# Side-chain requirements for a minibinder against a hemerythrin-like protein

The surface covered by the binder consisted mainly of helices, together with a short stretch of loop, on a hemerythrin-like domain-containing protein from a Gammaproteobacteria bacterium.

Target sequence: MSDFFVVDPAQVPSIAVASMDATHHEEIEVVNEIGRLIKAGQAGKLDREALQAKLDEWIEHTRRHFAHENRLMEEANFAAYGVHSHEHTMVLARLELACKAWQTTGDLDALADYVLVHWPEWFRGHVASMDTMTALYLSRQGVE

Starting minibinder, 88 residues: DSDDDIDEAIFLLEKFLGDDGDDDDAQEFRRIVKEYFKNMKELVDIFIAQARENGDDDDEAIEEIEEKLEKNIRIFLLFIILFLKQLQ

The predicted pose of the binder on its target:
Amino acid sequence: MSDFFVVDPAQVPSIAVASMDATHHEEIEVVNEIGRLIKAGQAGKLDREALQAKLDEWIEHTRRHFAHENRLMEEANFAAYGVHSHEHTMVLARLELACKAWQTTGDLDALADYVLVHWPEWFRGHVASMDTMTALYLSRQGVE
Amino acid sequence: DSDDDIDEAIFLLEKFLGDDGDDDDAQEFRRIVKEYFKNMKELVDIFIAQARENGDDDDEAIEEIEEKLEKNIRIFLLFIILFLKQLQ
Repeated sequence: MSDFFVVDPAQVPSIAVASMDATHHEEIEVVNEIGRLIKAGQAGKLDREALQAKLDEWIEHTRRHFAHENRLMEEANFAAYGVHSHEHTMVLARLELACKAWQTTGDLDALADYVLVHWPEWFRGHVASMDTMTALYLSRQGVE
Repeated sequence: DSDDDIDEAIFLLEKFLGDDGDDDDAQEFRRIVKEYFKNMKELVDIFIAQARENGDDDDEAIEEIEEKLEKNIRIFLLFIILFLKQLQ
């Protein structure tokens, strides 16, 4: 599974604000490595320390990702900021709960369900909708 | 009611974006929103079909799938309404 992707980088939509686009690609690099570690673990080759380190990295990257987008929206006085940032808050909470449940129970199949199925469904939809429209507005305001 | 919210979003789109044809960003915005609603409706159908194929198809389970996806649609409708009102 050396070429396994949770999200194929070639299929991520390009959006109108380069800093948001870069942050999305950085995040999928982390998540794709987590996916490879999970798949190896499901095949009997769990590297628990590596998986935990990447999950910690993912949480920290997501915090920075959402804070960056929230800051851009706030500085531009984006009217839909509250709705967009609330979705960020809920998703970060869901991510943190999934990682904590893994730490507590060691249930790899439950972690796999979140990382391989639910999170990428959210990510693709969110980037293609809210992020794309937010980026169009920000780019008209001159945001890079 | 999600049908009323969808109708309002379409109305606002038609009102603000117009059919002027010269604003490429307005055409791209209209395309994004139209495709989002189409894709969410198709996802509901796909998830329900998968639940039925797996034998997880009682009425309560199917209703839960529909409710979760409808909630996501309603959140996006609110986003669209706020965004379009700001463009006025």

All structures and effects were computed rather than measured, with each effect taken from a comparison of predicted interfaces. Every variant was made from the best design so far, the incumbent. Residues belong to the binder unless assigned to the target.

## The central helical face and adjoining loop

The starting design had no reliable placement on the target, and thus no assignable contacts, when it received p.Tyr36Phe in helix 2 with p.Ile75Arg and p.Leu87Met in helix 3. The predicted effect was positive, and all three were kept. Arg75 lay against target His86 and Met90, and Met87 against target Tyr137 and Arg140, while Phe36 found no steady partner. The new contacts may have anchored helix 3, although no substitution was isolated.

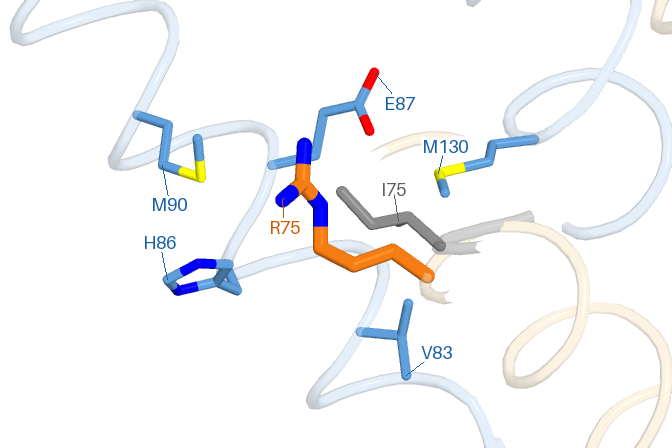
Substitution p.Ile75Arg near target His86, Glu87 and Met90, with the old side chain gray, the new one orange and target residues blue. Only one of the repeated predictions is pictured each time, with dashes for its possible hydrogen bonds; the text follows the consensus of the predictions, so the two can differ.

In helix 3, p.Phe79Met replaced a ring touching target Phe78, Ala80, Val83, His84, Met130 and Met133, while p.Leu82Met altered a contact with target Ala79 and Ala80. The modelled interaction weakened, and the variant was discarded. It could not be placed reliably, perhaps because flexible methionines fitted this largely nonpolar patch less precisely.

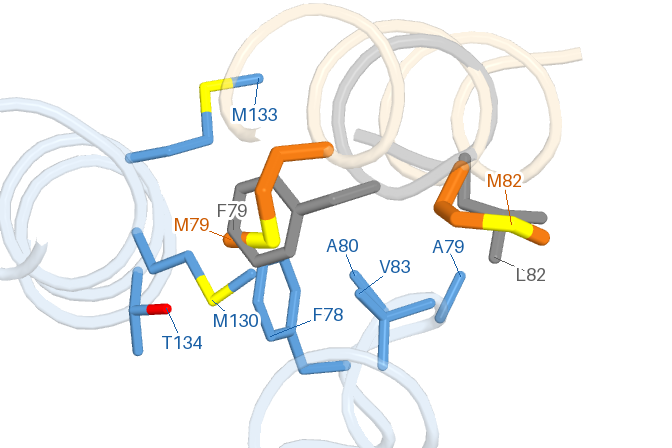
Substitutions p.Phe79Met and p.Leu82Met near target Phe78, Ala80 and Met130.

In helix 2, p.Asp25Val changed a residue grazing target Leu136, and p.Phe29Ser removed a ring resting on target Met133. This pair strengthened the modelled interaction and was retained. Val25 only brushed target Arg140, and Ser29 target Met133, which now also met Ile80. Removing bulk may have let helix 3 settle closer.

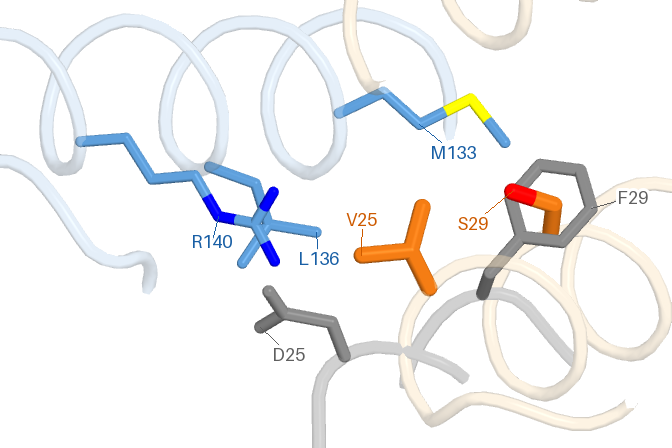
Substitutions p.Asp25Val and p.Phe29Ser near target Met133, Leu136 and Arg140.

Next came p.Ile32Tyr, p.Phe79Ile and p.Phe83Met. Ile32 in helix 2 had touched target Ser129, Thr132 and Met133, while Phe83 shared target Phe78 and Met133 with Phe79. The predicted effect was negative. The binder shifted, Ile79 reached less of the patch, and Met87 left target Tyr137. New helix 2 contacts with target Arg124 and Ala128 apparently did not compensate.

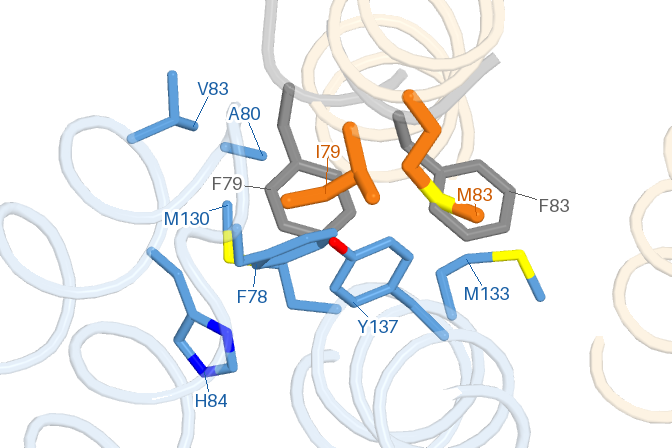
Substitutions p.Phe79Ile and p.Phe83Met near target Phe78, Met130 and Met133.

Side chains surrounding target Met133 were changed by p.Ile32Ala, p.Ile80Val and p.Phe83His. The modelled interaction became much weaker, with no dependable binding position. Smaller or more polar residues probably covered the methionine poorly.

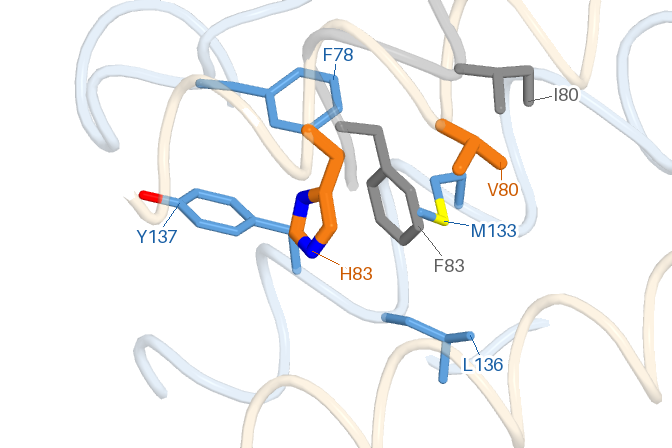
Substitutions p.Phe83His and p.Ile80Val near target Phe78 and Met133.

Another variant combined p.Ile32Leu and p.Phe79Val, both at contacts with target Met133, with p.Arg75Lys, where arginine lay against target His86. Its predicted effect was strongly negative, and its placement uncertain. Loss of the broad Phe79 ring was a plausible cause, inseparable here from the other changes.

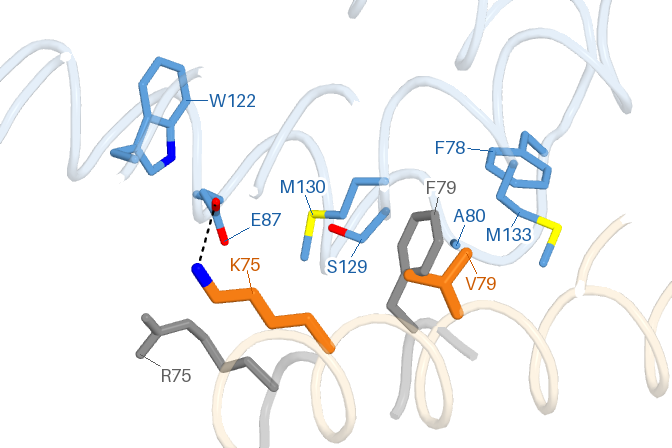
Substitutions p.Phe79Val and p.Arg75Lys near target Phe78, Glu87 and Met130.

Glu28 was only skimming target Thr132 and Leu136 when p.Glu28Ile was combined with p.Ile32Gln and p.Phe83Leu, both beside target Met133. A far weaker modelled interaction resulted, again without a credible arrangement. Burying a polar amide while removing a ring may have disrupted the nonpolar centre.

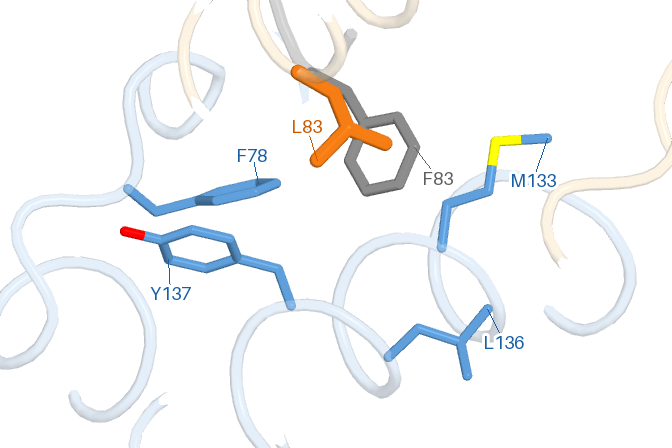
Substitution p.Phe83Leu near target Phe78, Met133 and Tyr137.

Alone, p.Leu82Ile reshaped the side chain lying on target Ala79 and Ala80. The predicted effect was neutral, so the incumbent stayed. Isoleucine kept both contacts, suggesting that this loop accepted either branching pattern, and elsewhere Leu43 reached target Glu121.

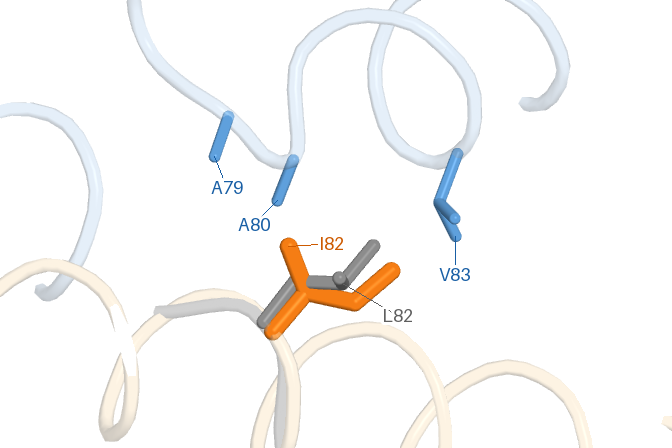
Substitution p.Leu82Ile near target Ala79, Ala80 and Val83.

Also alone, p.Ile32Val shortened the residue touching target Ser129, Thr132 and Met133. The modelled interaction grew stronger, and valine was carried forward. It kept target Ser129 and Met133 but left Thr132, so added contact did not explain the gain. A compact, beta-branched side chain may simply have fitted more easily.

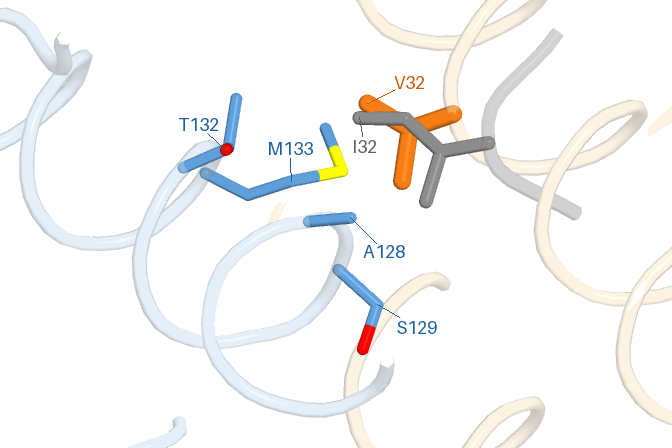
Substitution p.Ile32Val near target Ser129, Thr132 and Met133.

## Helix 2 and the polar margins

The substitutions p.Asp1Ser, p.Leu43Tyr and p.Phe47Leu changed, respectively, a terminal residue without a steady partner, a contact with target Glu121 and a glancing contact with target His118. Their predicted effect was positive, and they entered the incumbent. Tyr43 lay against both target residues and hydrogen-bonded to His118, while Gln50 gained a hydrogen bond to target Asp113. Ser1 and Leu47 added no contacts, making tyrosine the likeliest, though unproven, contributor.

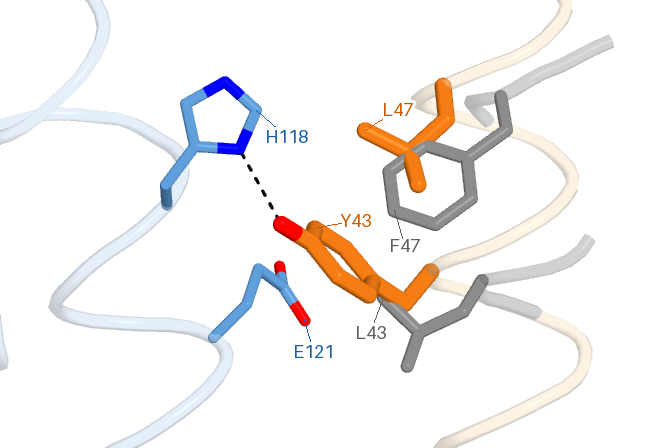
Substitutions p.Leu43Tyr and p.Phe47Leu near target His118 and Glu121.

Before p.Asp24Glu, p.Glu28Leu and p.Phe76Leu, Asp24 formed a salt bridge with target Arg140, Glu28 lay across target Thr132, Met133 and Leu136, and Phe76 touched target Ser129. The modelled interaction weakened sharply. The binder sat differently, without that bridge, with Leu28 reaching target Ser129 and Leu76 on target Val83. The original acidic residues may have helped hold helix 2 in register.

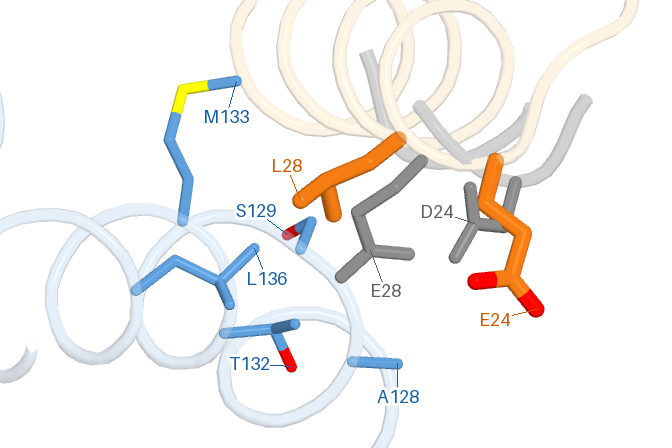
Substitutions p.Glu28Leu and p.Asp24Glu near target Ser129, Thr132 and Met133, with the old binder superimposed on the new pose.

Away from the interface, p.Asp59Gln accompanied a repeat of p.Leu82Ile at target Ala79 and Ala80. The modelled interaction was essentially unchanged, and neither was adopted. Gln59 found no stable partner, and Ile82 again preserved the loop contacts.

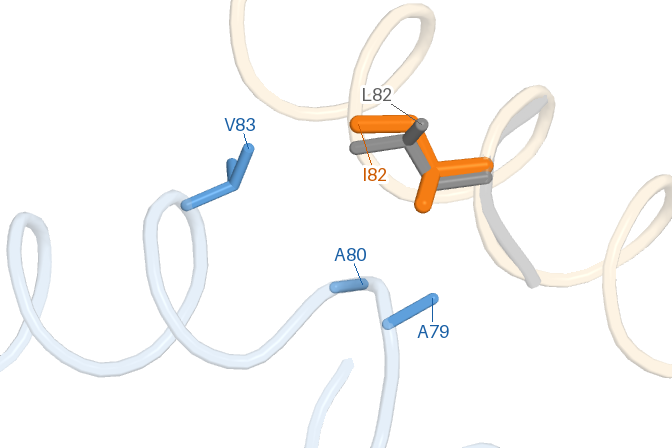
Substitution p.Leu82Ile beside target Ala79 and Ala80.

Together, p.Val32Met and p.Tyr43Phe lengthened the residue on target Ser129 and Met133 and removed the hydroxyl from the partner of target His118. The predicted effect was strongly negative. Met32 retained only target Met133, Phe43 retained only target Glu121, and the bond from Gln50 to target Asp113 disappeared. Both poorer fit and lost hydrogen bonding could have contributed.

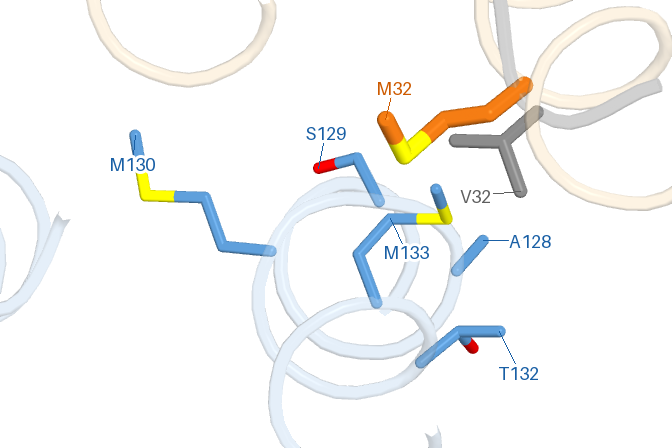
Substitution p.Val32Met near target Ser129 and Met133.

Contacts with target Glu121 and Ser129 were altered by p.Ile46Arg and p.Phe76Leu, respectively. With little change predicted, the incumbent stood. Leu76 kept its partner and Arg46 formed a salt bridge with target Glu121. However, Glu28 left target Leu136, Tyr43 lost its packing against target His118, and Gln50 lost its hydrogen bond, possibly cancelling any benefit.

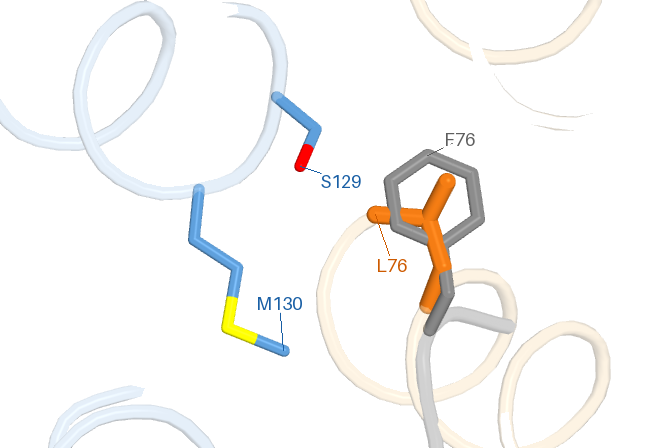
Substitution p.Phe76Leu near target Ser129 and Met130.

## Helix 3 and its neighbours

The pair p.Arg75Lys and p.Gln86Tyr flanked the nonpolar centre. Arg75 by then formed a salt bridge with target Glu87 and touched target Met90. Gln86 hydrogen-bonded to target Tyr137 and the backbone of target Asn77 and Ala79, and also rested against target Phe78. The modelled interaction became weaker. Lys75 kept the bridge but traded target Met90 for Val83 and Met130, while Tyr86 touched only target Ala79. The loss probably reflected removal of the glutamine amide, which can both donate and accept hydrogen bonds.

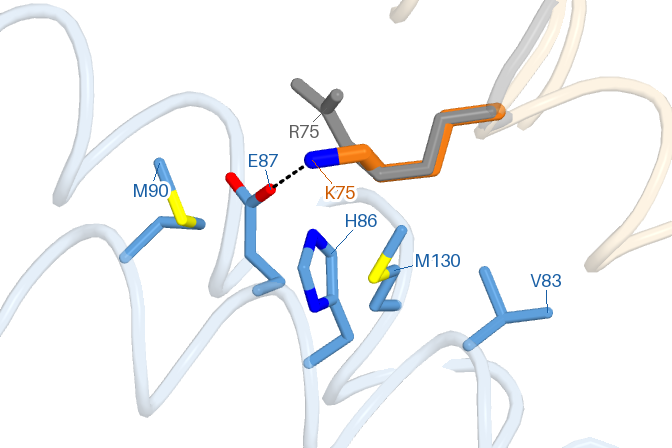
Substitution p.Arg75Lys near target Val83, Glu87 and Met90.

The combination p.Glu28Ile, p.Leu47Phe and p.Phe79Asn changed the glutamate across target Thr132, Met133 and Leu136, the leucine grazing target His118, and the central ring. A negative effect was predicted. Asn79 reached only target Ala80 and Val83, Phe47 had no steady partner, and the binder shifted. Ile28 and Arg31 met target Ser129, but Tyr43 lost target His118 and Glu121. A small polar residue seemed ill suited to the central patch.

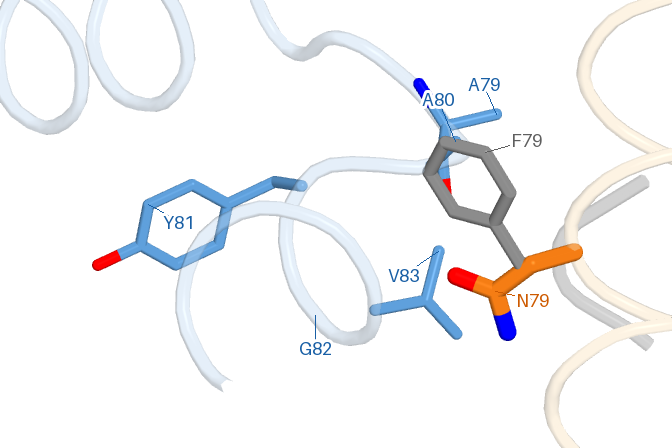
Substitution p.Phe79Asn near target Ala80 and Val83, with the old binder superimposed on the new pose.

The substitutions p.Ile46Arg and p.Phe76Leu, at target Glu121 and Ser129, recurred with p.Asn72Ala, where asparagine lacked a steady partner. The predicted effect was about neutral, and none was kept. Ala72 made no lasting contact, the Arg46 bridge reappeared, and Phe36 reached target Gly125. These gains were perhaps offset as Glu28 and Gln50 again left target Leu136 and Asp113.

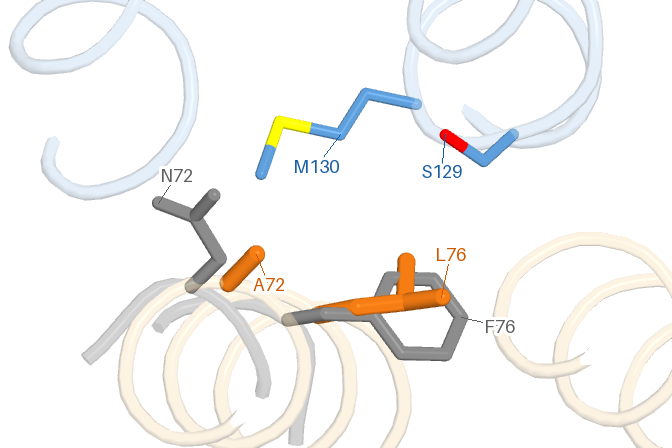
Substitutions p.Phe76Leu and p.Asn72Ala near target Ser129 and Met130.

Bulk was redistributed by p.Ser29Trp, where serine brushed target Met133, and p.Phe83Val, where the ring covered target Phe78 and Met133. This weakened the modelled interaction. Trp29 took up target Met133 and Val83 kept only target Phe78, while Phe79 lost target Val83 and His84 and Met87 lost target Arg140. A ring on helix 2 apparently could not replace one on helix 3.

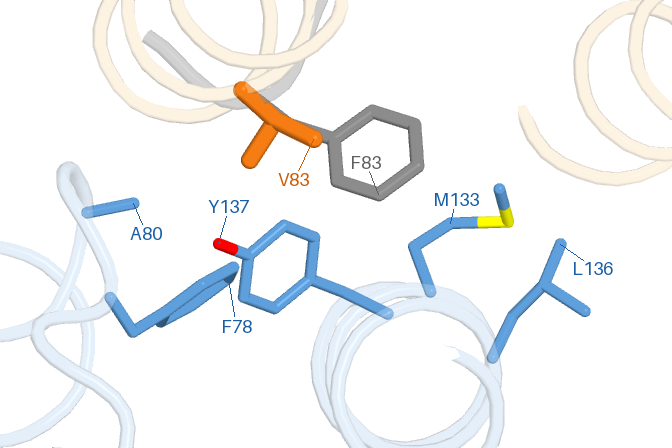
Substitution p.Phe83Val near target Phe78, Met133 and Tyr137.

## The interface as a whole

The best design carried p.Asp1Ser, p.Asp25Val, p.Phe29Ser, p.Ile32Val, p.Tyr36Phe, p.Leu43Tyr, p.Phe47Leu, p.Ile75Arg and p.Leu87Met. Its modelled interaction was far stronger than that of the starting design, and its interface was confidently predicted.

Final sequence: SSDDDIDEAIFLLEKFLGDDGDDDVAQESRRVVKEFFKNMKEYVDILIAQARENGDDDDEAIEEIEEKLEKNIRRFLLFIILFLKQMQ

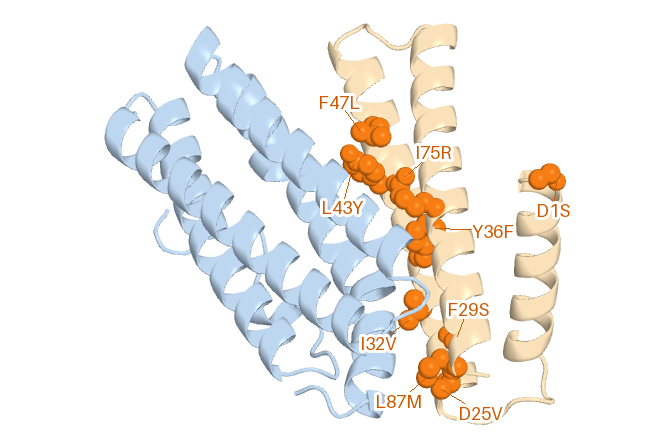
The final complex, with the target pale blue, the binder pale orange and side chains differing from the start as orange spheres.

The predictions favored a nonpolar centre over target Phe78, Met130 and Met133, built from Phe79 and Phe83 with Ile80 alongside, a compact valine at position 32 and probably a small residue at 29. Position 82 accepted leucine or isoleucine, and position 76 appeared to tolerate leucine.

Around this centre, the favored design paired Tyr43 with target His118, Gln50 with target Asp113, Arg75 with target Glu87 and Asp24 with target Arg140. Gln86 bonded to the target loop backbone, and Met87 covered target Tyr137.

The predictions disfavored variants that replaced either central phenylalanine, put a large or polar residue at 32, made position 28 nonpolar, or gave up the hydrogen bonds at 43 or 86, although all of this evidence came from combined substitutions. An added salt bridge at 46 brought no predicted gain when other contacts were lost.